Interviewer: The target is a bacterial protein with a glycoside hydrolase family 19 catalytic domain.

Target sequence: MTDTKRLFDAVRAVKGSPLTQADVDRINAALAPSARTGLRDAEPFYATIRKGLFAGSISTAQFDGIQKKLAAMGDAGWPIAWAAYGLATSYWETNKQMQPVREGYYLGEQAGERHRKTLRYYPWYGRGDVQLTWDYNYRWADKALGLNGQLVANPDLALDPAISARIMVQGMAEGAFTGKKLADYLPAAGSASIEQFTQARRIINGTDKAAEVAKVAATFQSALAAGGWA

Starting design, an 80-residue minibinder: SEEQERKYRRLEAAIDRVVAGALGRRLARVDAQVERAAEREGLSPRQAERLVDRLRRRAHEEHSRQRANALEVARERVES

A model of the two together, with the target as the first chain:
């Protein structure tokens, strides 16, 4: 039996239903040689977001966080609309810091730790770009990223920018957080509309900030287009 | 190699897109099962919440196990 047949059988088992022709085509496309997804020219991308989203200035920490997410999304082959929404989600959830945050960070070190210790899910409180919360989500992320129990043993690894970015990418694509995923709302090619970005908020949660996040996503999308994301 | 790792990550992403609904469907079935059990057994809201948490944990574990197997096969395919 070929490794290709074993692969399709294993994927079918995870899906729990027959693979469609579109599913088969997607797997086959990933097996074929391909150019790496990413920015062709980073300068127009950063120029656009610096002006439109960061009030003229991007700190070293913001730059590093953005780079980690661009790398994770590029490794996953994300189309432009998905990449735009990933960046917009981090922008909103981290209050523009673009670096993973700890639940309660705004309370300060001492008061924040007291607050976190009261949470039902302690020590599995929110960490990262998407505020990974609960023991089973940490176990999911540990396995999803191949960390061999390291994340469960040390939940603060979810604050590492590269790990946080990979959690975001895997979870939004898989629907791990709410059951809703990027493919449910956003096109696999070409630009998404403001309405599509508005509906995509359900991937993370159902808060009333959907319109605000969608506007941020539209700007990131324009910036990614200017940078030649493909 | 670096090229093999890139190919593997593309394949991982493709697999995840194909199966993304599976986890959500498992979680929805858990929620429905708990709702029926809560009505039949007269569970308090707290009891129902604890049951949901337990069954959702189990669903995540099984999905992760199946996904890990698929990804192991995917890595072997890239490396062969």
């Amino acid at each position: 039996m070929t490794d290709t047949k074993r692969l399709f059988d294993a994927v079918r088992a995870v899906k729990g239903s027959p693979l469609t022709q579109a599913d088969v085509d997607r797997i086959n496309a990933a097996l074929a040689p391909s150019a790496r997804t990413g920015l062709r020219d980073a300068e127009p991308f950063y120029a656009t977001i610096r002006k439109g989203l960061f009030a003229g200035s991007i700190s070293t920490a913001q730059f590093d966080g953005i780079q980690k997410k661009l790398a994770a999304m590029g490794d996953a082959g994300w189309p432009i609309a998905w990449a735009a929404y990933g960046l917009a989600t981090s922008y909103w959830e981290t209050n523009k810091q673009m670096q993973p945050v700890r639940e309660g960070y705004y309370l300060g070190e001492q008061a924040g730790e007291r607050h976190r210790k009261t949470l039902r899910y302690y020590p599995w409180y929110g960490r990262g770009d998407v505020q990974l919360t609960w023991d089973y989500n940490y176990r999911w992320a540990d396995k999803a990223l191949g960390l061999n129990g390291q994340l469960v043993a040390n939940p603060d690894l979810a604050l590492d920018p590269a790990i946080s970015a990979r959690i975001m990418v895997q979870g939004m694509a898989e629907g791990a957080f709410t059951g809703k995923k990027l493919a449910d709302y956003l096109p696999a090619a070409g630009s998404a509309s403001i309405e599509q970005f508005t509906q995509a908020r359900r991937i993370i949660n159902g808060t009333d900030k959907a319109a605000e996040v969608a506007k941020v996503a539209a700007t990131f999308q324009s910036a990614l287009a200017a940078g030649g994301w493909a | 190699s670096e090229e093999q790792e890139r190919k593997y990550r593309r394949l991982e992403a493709a697999i995840d897109r194909v199966v993304a609904g599976a986890l959500g469907r498992r979680l929805a079935r858990v929620d429905a099962q708990v709702e029926r059990a809560a009505e039949r057994e007269g569970l308090s809201p707290r009891q129902a919440e604890r049951l949901v948490d337990r069954l959702r944990r189990r669903a995540h574990e099984e999905h992760s196990r199946q996904r890990a197997n698929a990804l192991e096969v995917a890595r072997e395919r890239v490396e062969s």

Where is the site?

Designer: It spans the target's N-terminal helices, including L7, V11, I27 and L31, and extends toward Y136 and E174. All structures and effects here come from comparing computed models, not from measurement. Each variant is built on the best design so far, the template, and compared with it.

Interviewer: Is the variant with A22→F and H63→Y predicted to bind worse than the template?

Designer: Yes, it is worse. In binder helix 2, F22 rests against target K15 just as alanine does. In helix 3, Y63 touches target E174 but lacks histidine's hydrogen bond to it. That loss may matter, though either substitution could be responsible.

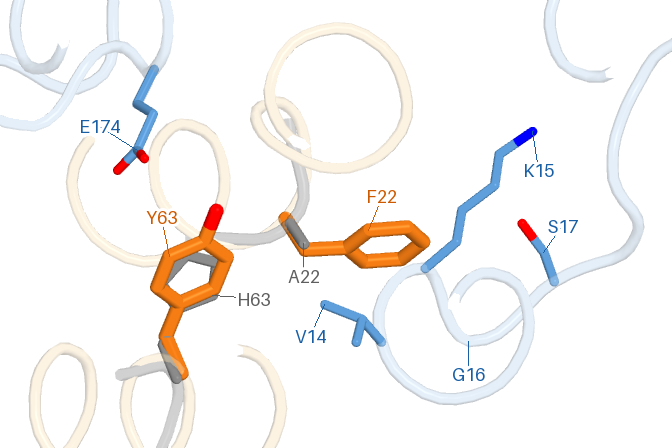
H63→Y and A22→F near target V14, K15 and E174, with old side chains gray, new ones orange and target residues blue. Only one of the repeated predictions is pictured each time, with dashes for its possible hydrogen bonds; the discussion ignores those that don't recur across predictions.

Interviewer: Would E12→H with V18→Y, both in helix 1, disrupt binding?

Designer: Yes, severely: the prediction finds no reliable bound arrangement. In the template, E12 hydrogen-bonds to target Q170, and V18 nestles among target V11, D23, R26 and I27. Tyrosine may be too large there, but the pair doesn't isolate it.

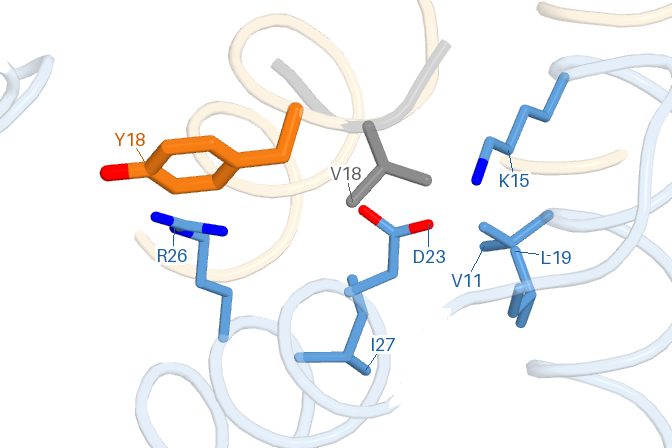
V18→Y with target V11, D23, R26 and I27.

Interviewer: I need a binder at least as good as the template. Does L11→Q with L23→R clear that bar?

Designer: No, it is predicted to fall far short, with no dependable placement. Binder L11 lies against target L7, I27, A30 and L31, and binder L23 against target A176. Both nonpolar contacts would receive polar side chains, which are costly to bury.

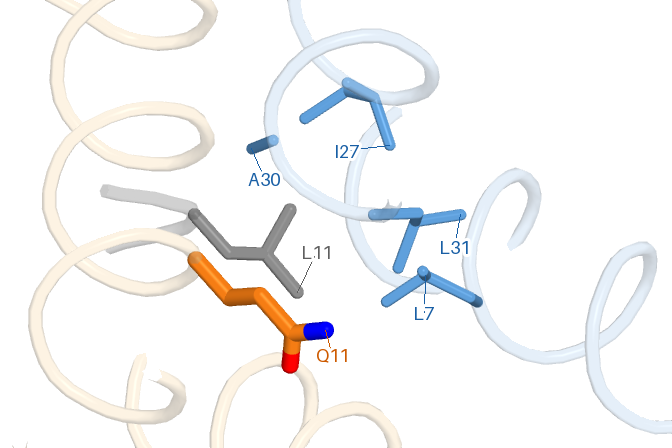
L11→Q with target L7, I27, A30 and L31.

Interviewer: What is your best estimate for E12→R with D53→F: stronger, weaker or preserved binding?

Designer: Preserved, by this estimate. R12 gives up the hydrogen bond to target Q170 and approaches the similarly charged target R166. In helix 3, F53 settles against target W134, which aspartate only grazes. The effects may cancel, or both may be small. The template stays.

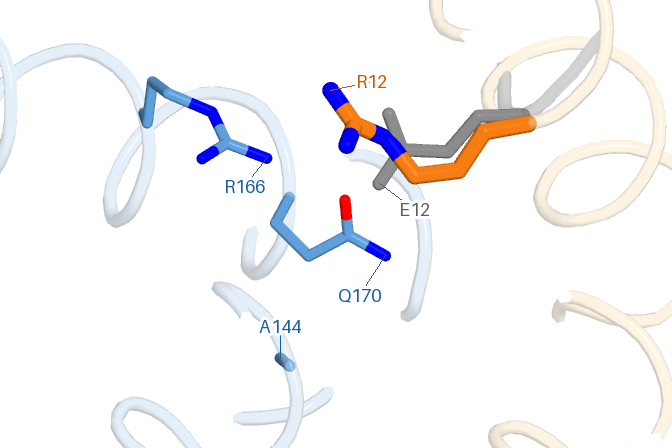
E12→R with target R166 and Q170.

Interviewer: Is V18→H alone expected to bind worse?

Designer: Yes, far worse, and the model cannot place it with confidence. Valine's space between target V11 and I27 probably cannot accommodate a larger, polar ring.

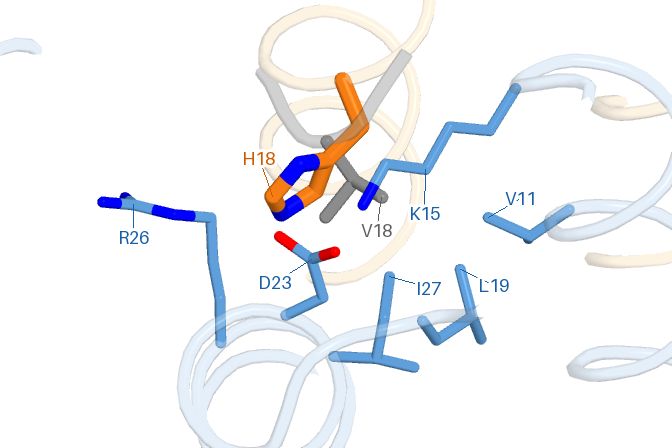
V18→H, laid onto the earlier design's pose, with target V11, D23, R26 and I27.

Interviewer: Would A14→R with V73→D disrupt binding?

Designer: Yes, predicted binding is heavily disrupted, leaving no trustworthy pose. Binder A14 adjoins target R26, so arginine would add bulk and a repelling charge. Binder V73 touches target R6 and L7, where aspartate would put charge against a leucine. Either could be the cause.

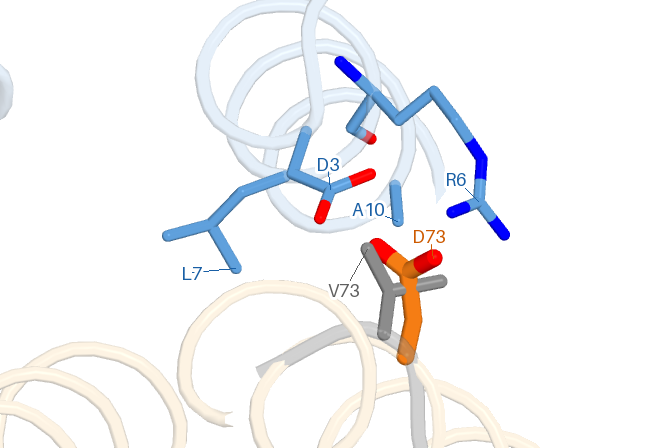
V73→D, laid onto the earlier design's pose, with target R6, L7 and A10.

Interviewer: Does E49→Q at least match the template?

Designer: Yes, the prediction is about level. Binder E49, in helix 3, forms a salt bridge with target R120, whereas glutamine makes no lasting contact. That bridge apparently contributes little. The template keeps glutamate.

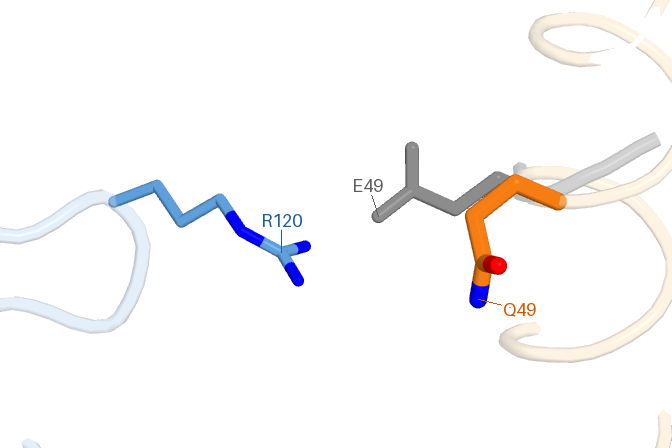
E49→Q with target R120.

Interviewer: Would you estimate that R17→A with A70→L strengthens, weakens or preserves binding?

Designer: Strengthens, by this estimate, and both enter the template. In helix 1, alanine loses arginine's contacts with target W82 and the G77 backbone, but still touches target R26, now without a competing positive charge. In helix 3, A70 reaches only target A10, while leucine also covers V11 and V14. Less repulsion and more nonpolar burial could both help.

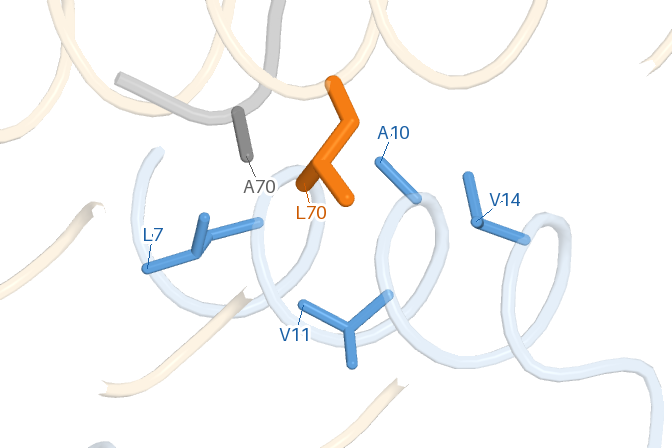
A70→L with target A10, V11 and V14.

Interviewer: Is L11→Y predicted to be worse than this template?

Designer: Yes, much worse, with no credible bound pose. The patch formed by target L7, I27, A30 and L31 seems to suit leucine's size and nonpolar surface. Tyrosine adds bulk and a hydroxyl, and the earlier glutamine is polar too.

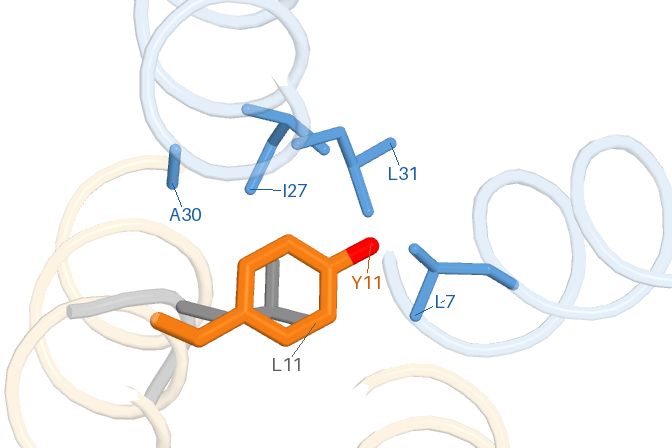
L11→Y, laid onto the earlier design's pose, with target L7, I27, A30 and L31.

Interviewer: Would K7→M with R77→V disrupt binding?

Designer: No, it looks undisturbed in the model. Binder M7 touches target L31 as lysine does. Near the binder's C-terminus, V77 keeps target D3 and trades arginine's contacts with T4, including a hydrogen bond, and L31 for one with L7. Neither charge seems essential, and the template is unchanged.

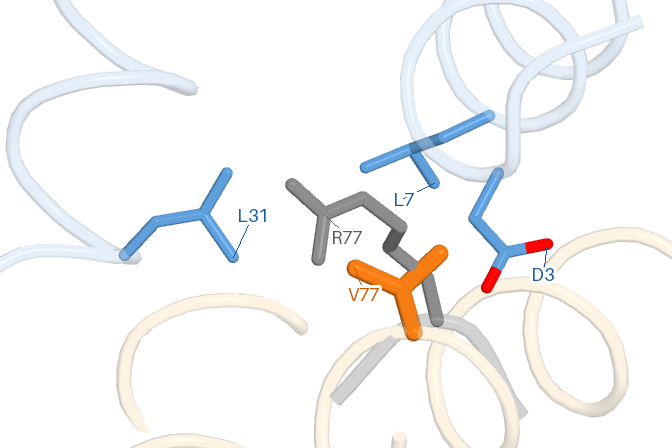
R77→V, with the old binder laid onto the new pose, beside target D3, L7 and L31.

Interviewer: Does V18→H clear the bar now that the template has A17 and L70?

Designer: No, it again falls far short in the prediction, without a convincing pose. Shrinking the neighboring residue 17 apparently doesn't make valine's niche any more suitable for histidine.

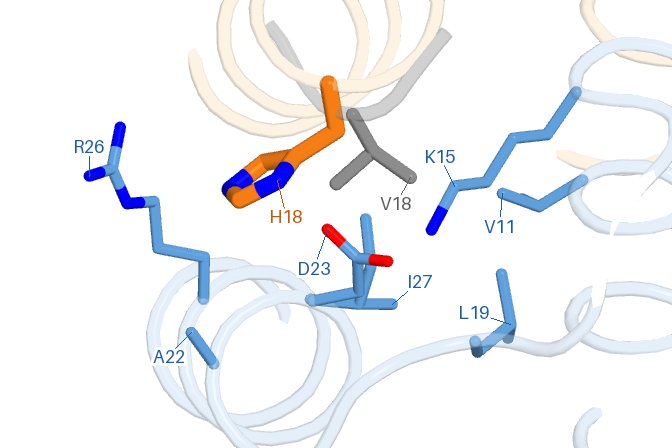
V18→H with target V11, D23, R26 and I27.

Interviewer: What is your estimate for D16→W?

Designer: It strengthens predicted binding, and W16 joins the template. Aspartate at this helix 1 position has no consistent partner, whereas tryptophan lies against target A173 and E174. Its broad ring probably buries additional surface, and it also removes a negative charge near the target's glutamate.

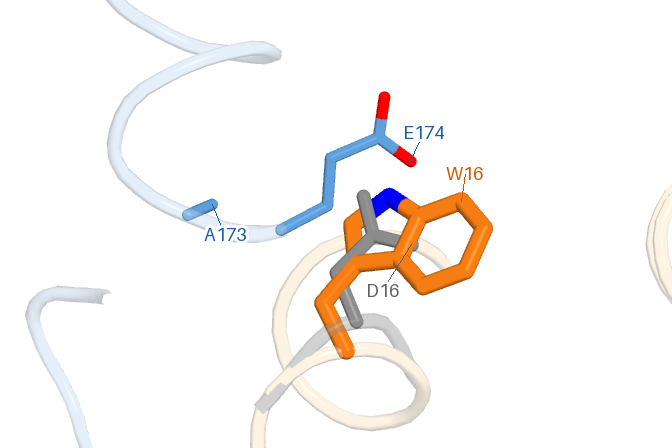
D16→W, with the old binder laid onto the new pose, beside target A173 and E174.

Interviewer: Is V18→E expected to be worse?

Designer: Yes, by a wide margin, and no reliable complex emerges. Although target R26 is nearby, glutamate would bring charge against target V11 and I27 and close to the acidic D23. Like tyrosine and histidine, it is larger and more polar than valine.

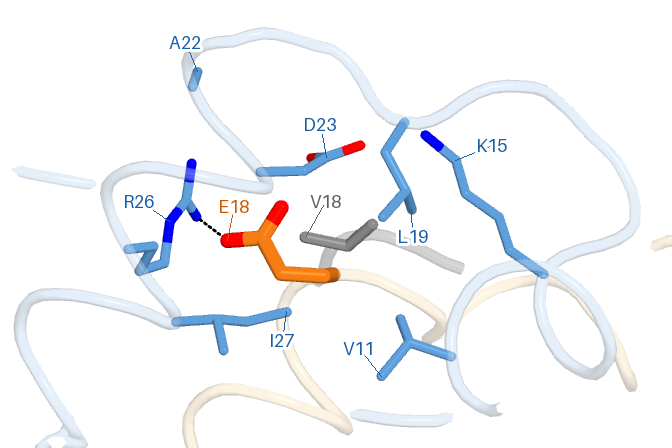
V18→E with target V11, D23, R26 and I27.

Interviewer: Would R26→Y, in the binder's helix 2, disrupt binding?

Designer: Yes, modelled binding is greatly weakened. The arginine only brushes target A13, and tyrosine finds no stable partner. Binder L11 loses target I27, but that also happens in the neutral E12→R, D53→F variant. The contacts don't explain this drop.

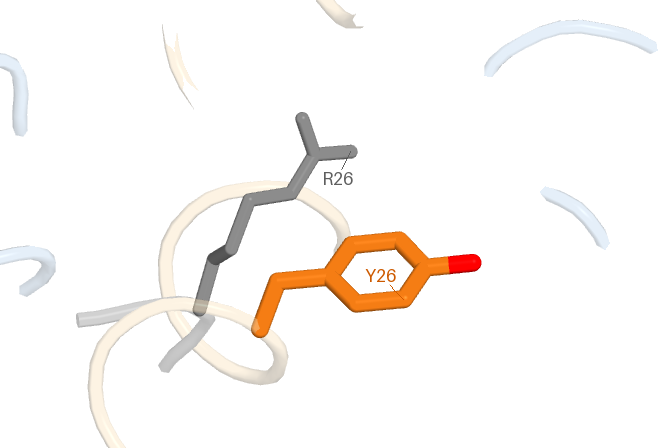
R26→Y, with the old binder laid onto the new pose and no target residue close enough to be drawn.

Interviewer: Does V19→T with R77→I meet the bar?

Designer: No, it is predicted to fall far below. In the loop after helix 1, T19 keeps valine's contacts with target V14 and K15 but introduces a hydroxyl. I77 loses target T4 and L31 and touches D3 and L7, much like the tolerated V77. That casts suspicion on threonine.

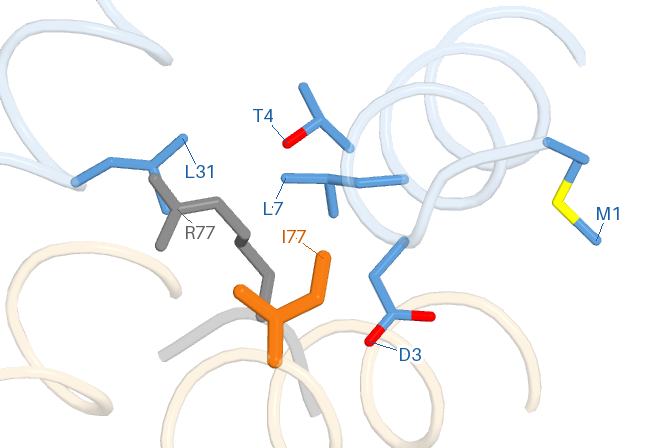
R77→I with target D3, T4, L7 and L31.

Interviewer: And your estimate for V19→T with H63→R?

Designer: It weakens binding greatly, by this estimate. Binder H63 only skims target V14 in this template, while arginine gains a salt bridge and a backbone hydrogen bond with target E174. T19 again touches target V14 and K15. As the substitution shared by both poor variants, it is the likelier culprit, perhaps through burying its hydroxyl, but it never appears alone.

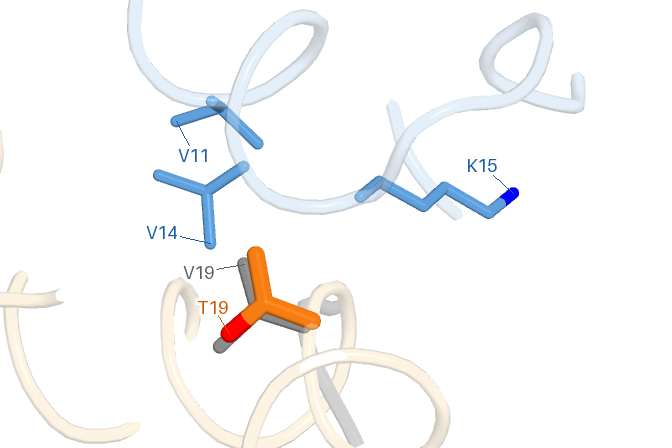
V19→T with target V11, V14 and K15.

Interviewer: Is A14→S with A20→P predicted to bind worse?

Designer: No, it is far better, and both are kept. Binder S14 stays against target R26 but loses alanine's contact with I27. In the loop, P20 touches target K15, whereas alanine touches K181. Binder K7 also gains a hydrogen bond to the target's L31 backbone. Proline may stiffen the loop in a useful shape, but the contacts don't account for so large a gain, and neither substitution can take sole credit.

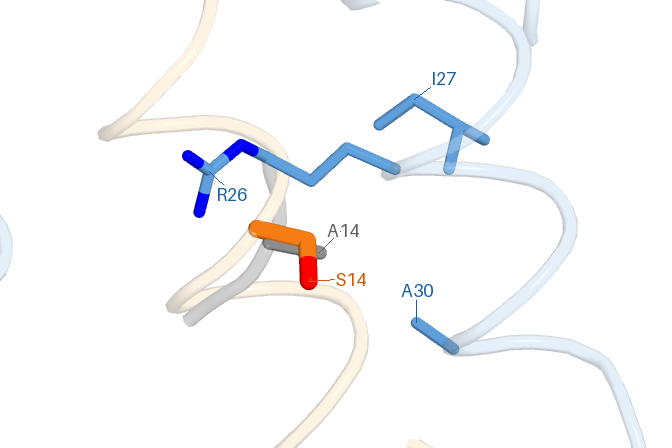
A14→S with target R26, I27 and A30.

Interviewer: Which design is best overall?

Designer: That one, carrying A14→S, D16→W, R17→A, A20→P and A70→L. Its predicted binding is far better than the starting design's, and its interface is modelled with confidence.

Final sequence: SEEQERKYRRLEASIWAVVPGALGRRLARVDAQVERAAEREGLSPRQAERLVDRLRRRAHEEHSRQRANLLEVARERVES

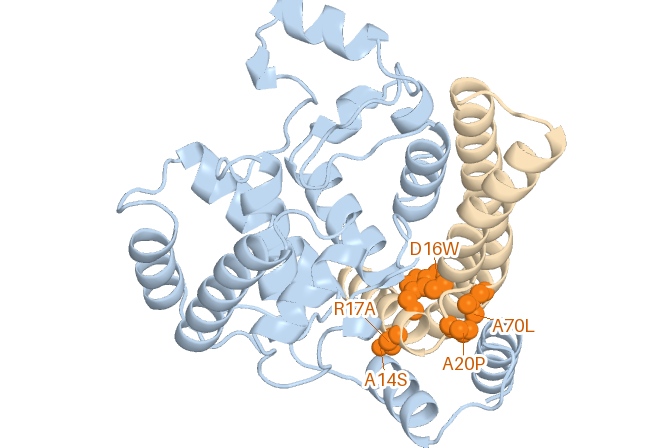
The whole final complex, with the target pale blue, the binder pale orange and side chains that differ from the start as orange spheres.

Interviewer: So what does this target want from a binder?

Designer: The predictions favor closely fitting nonpolar side chains against its N-terminal helices: binder L11 on target L7, I27, A30 and L31, and binder V18 beside target I27. Tryptophan at 16 adds a favorable contact with target A173 and E174.

On evidence from paired substitutions, they also favor leucine at 70 over target A10, V11 and V14, small uncharged residues at 14 and 17 facing target R26, valine at 19 and proline at 20. The charges on binder K7, E49 and R77 look less important.

They argue against larger or polar residues at 11 and 18, tyrosine at binder position 26, and probably threonine at 19. Nonpolar residues at 23 and 73 are the safer choice, though neither position is changed alone.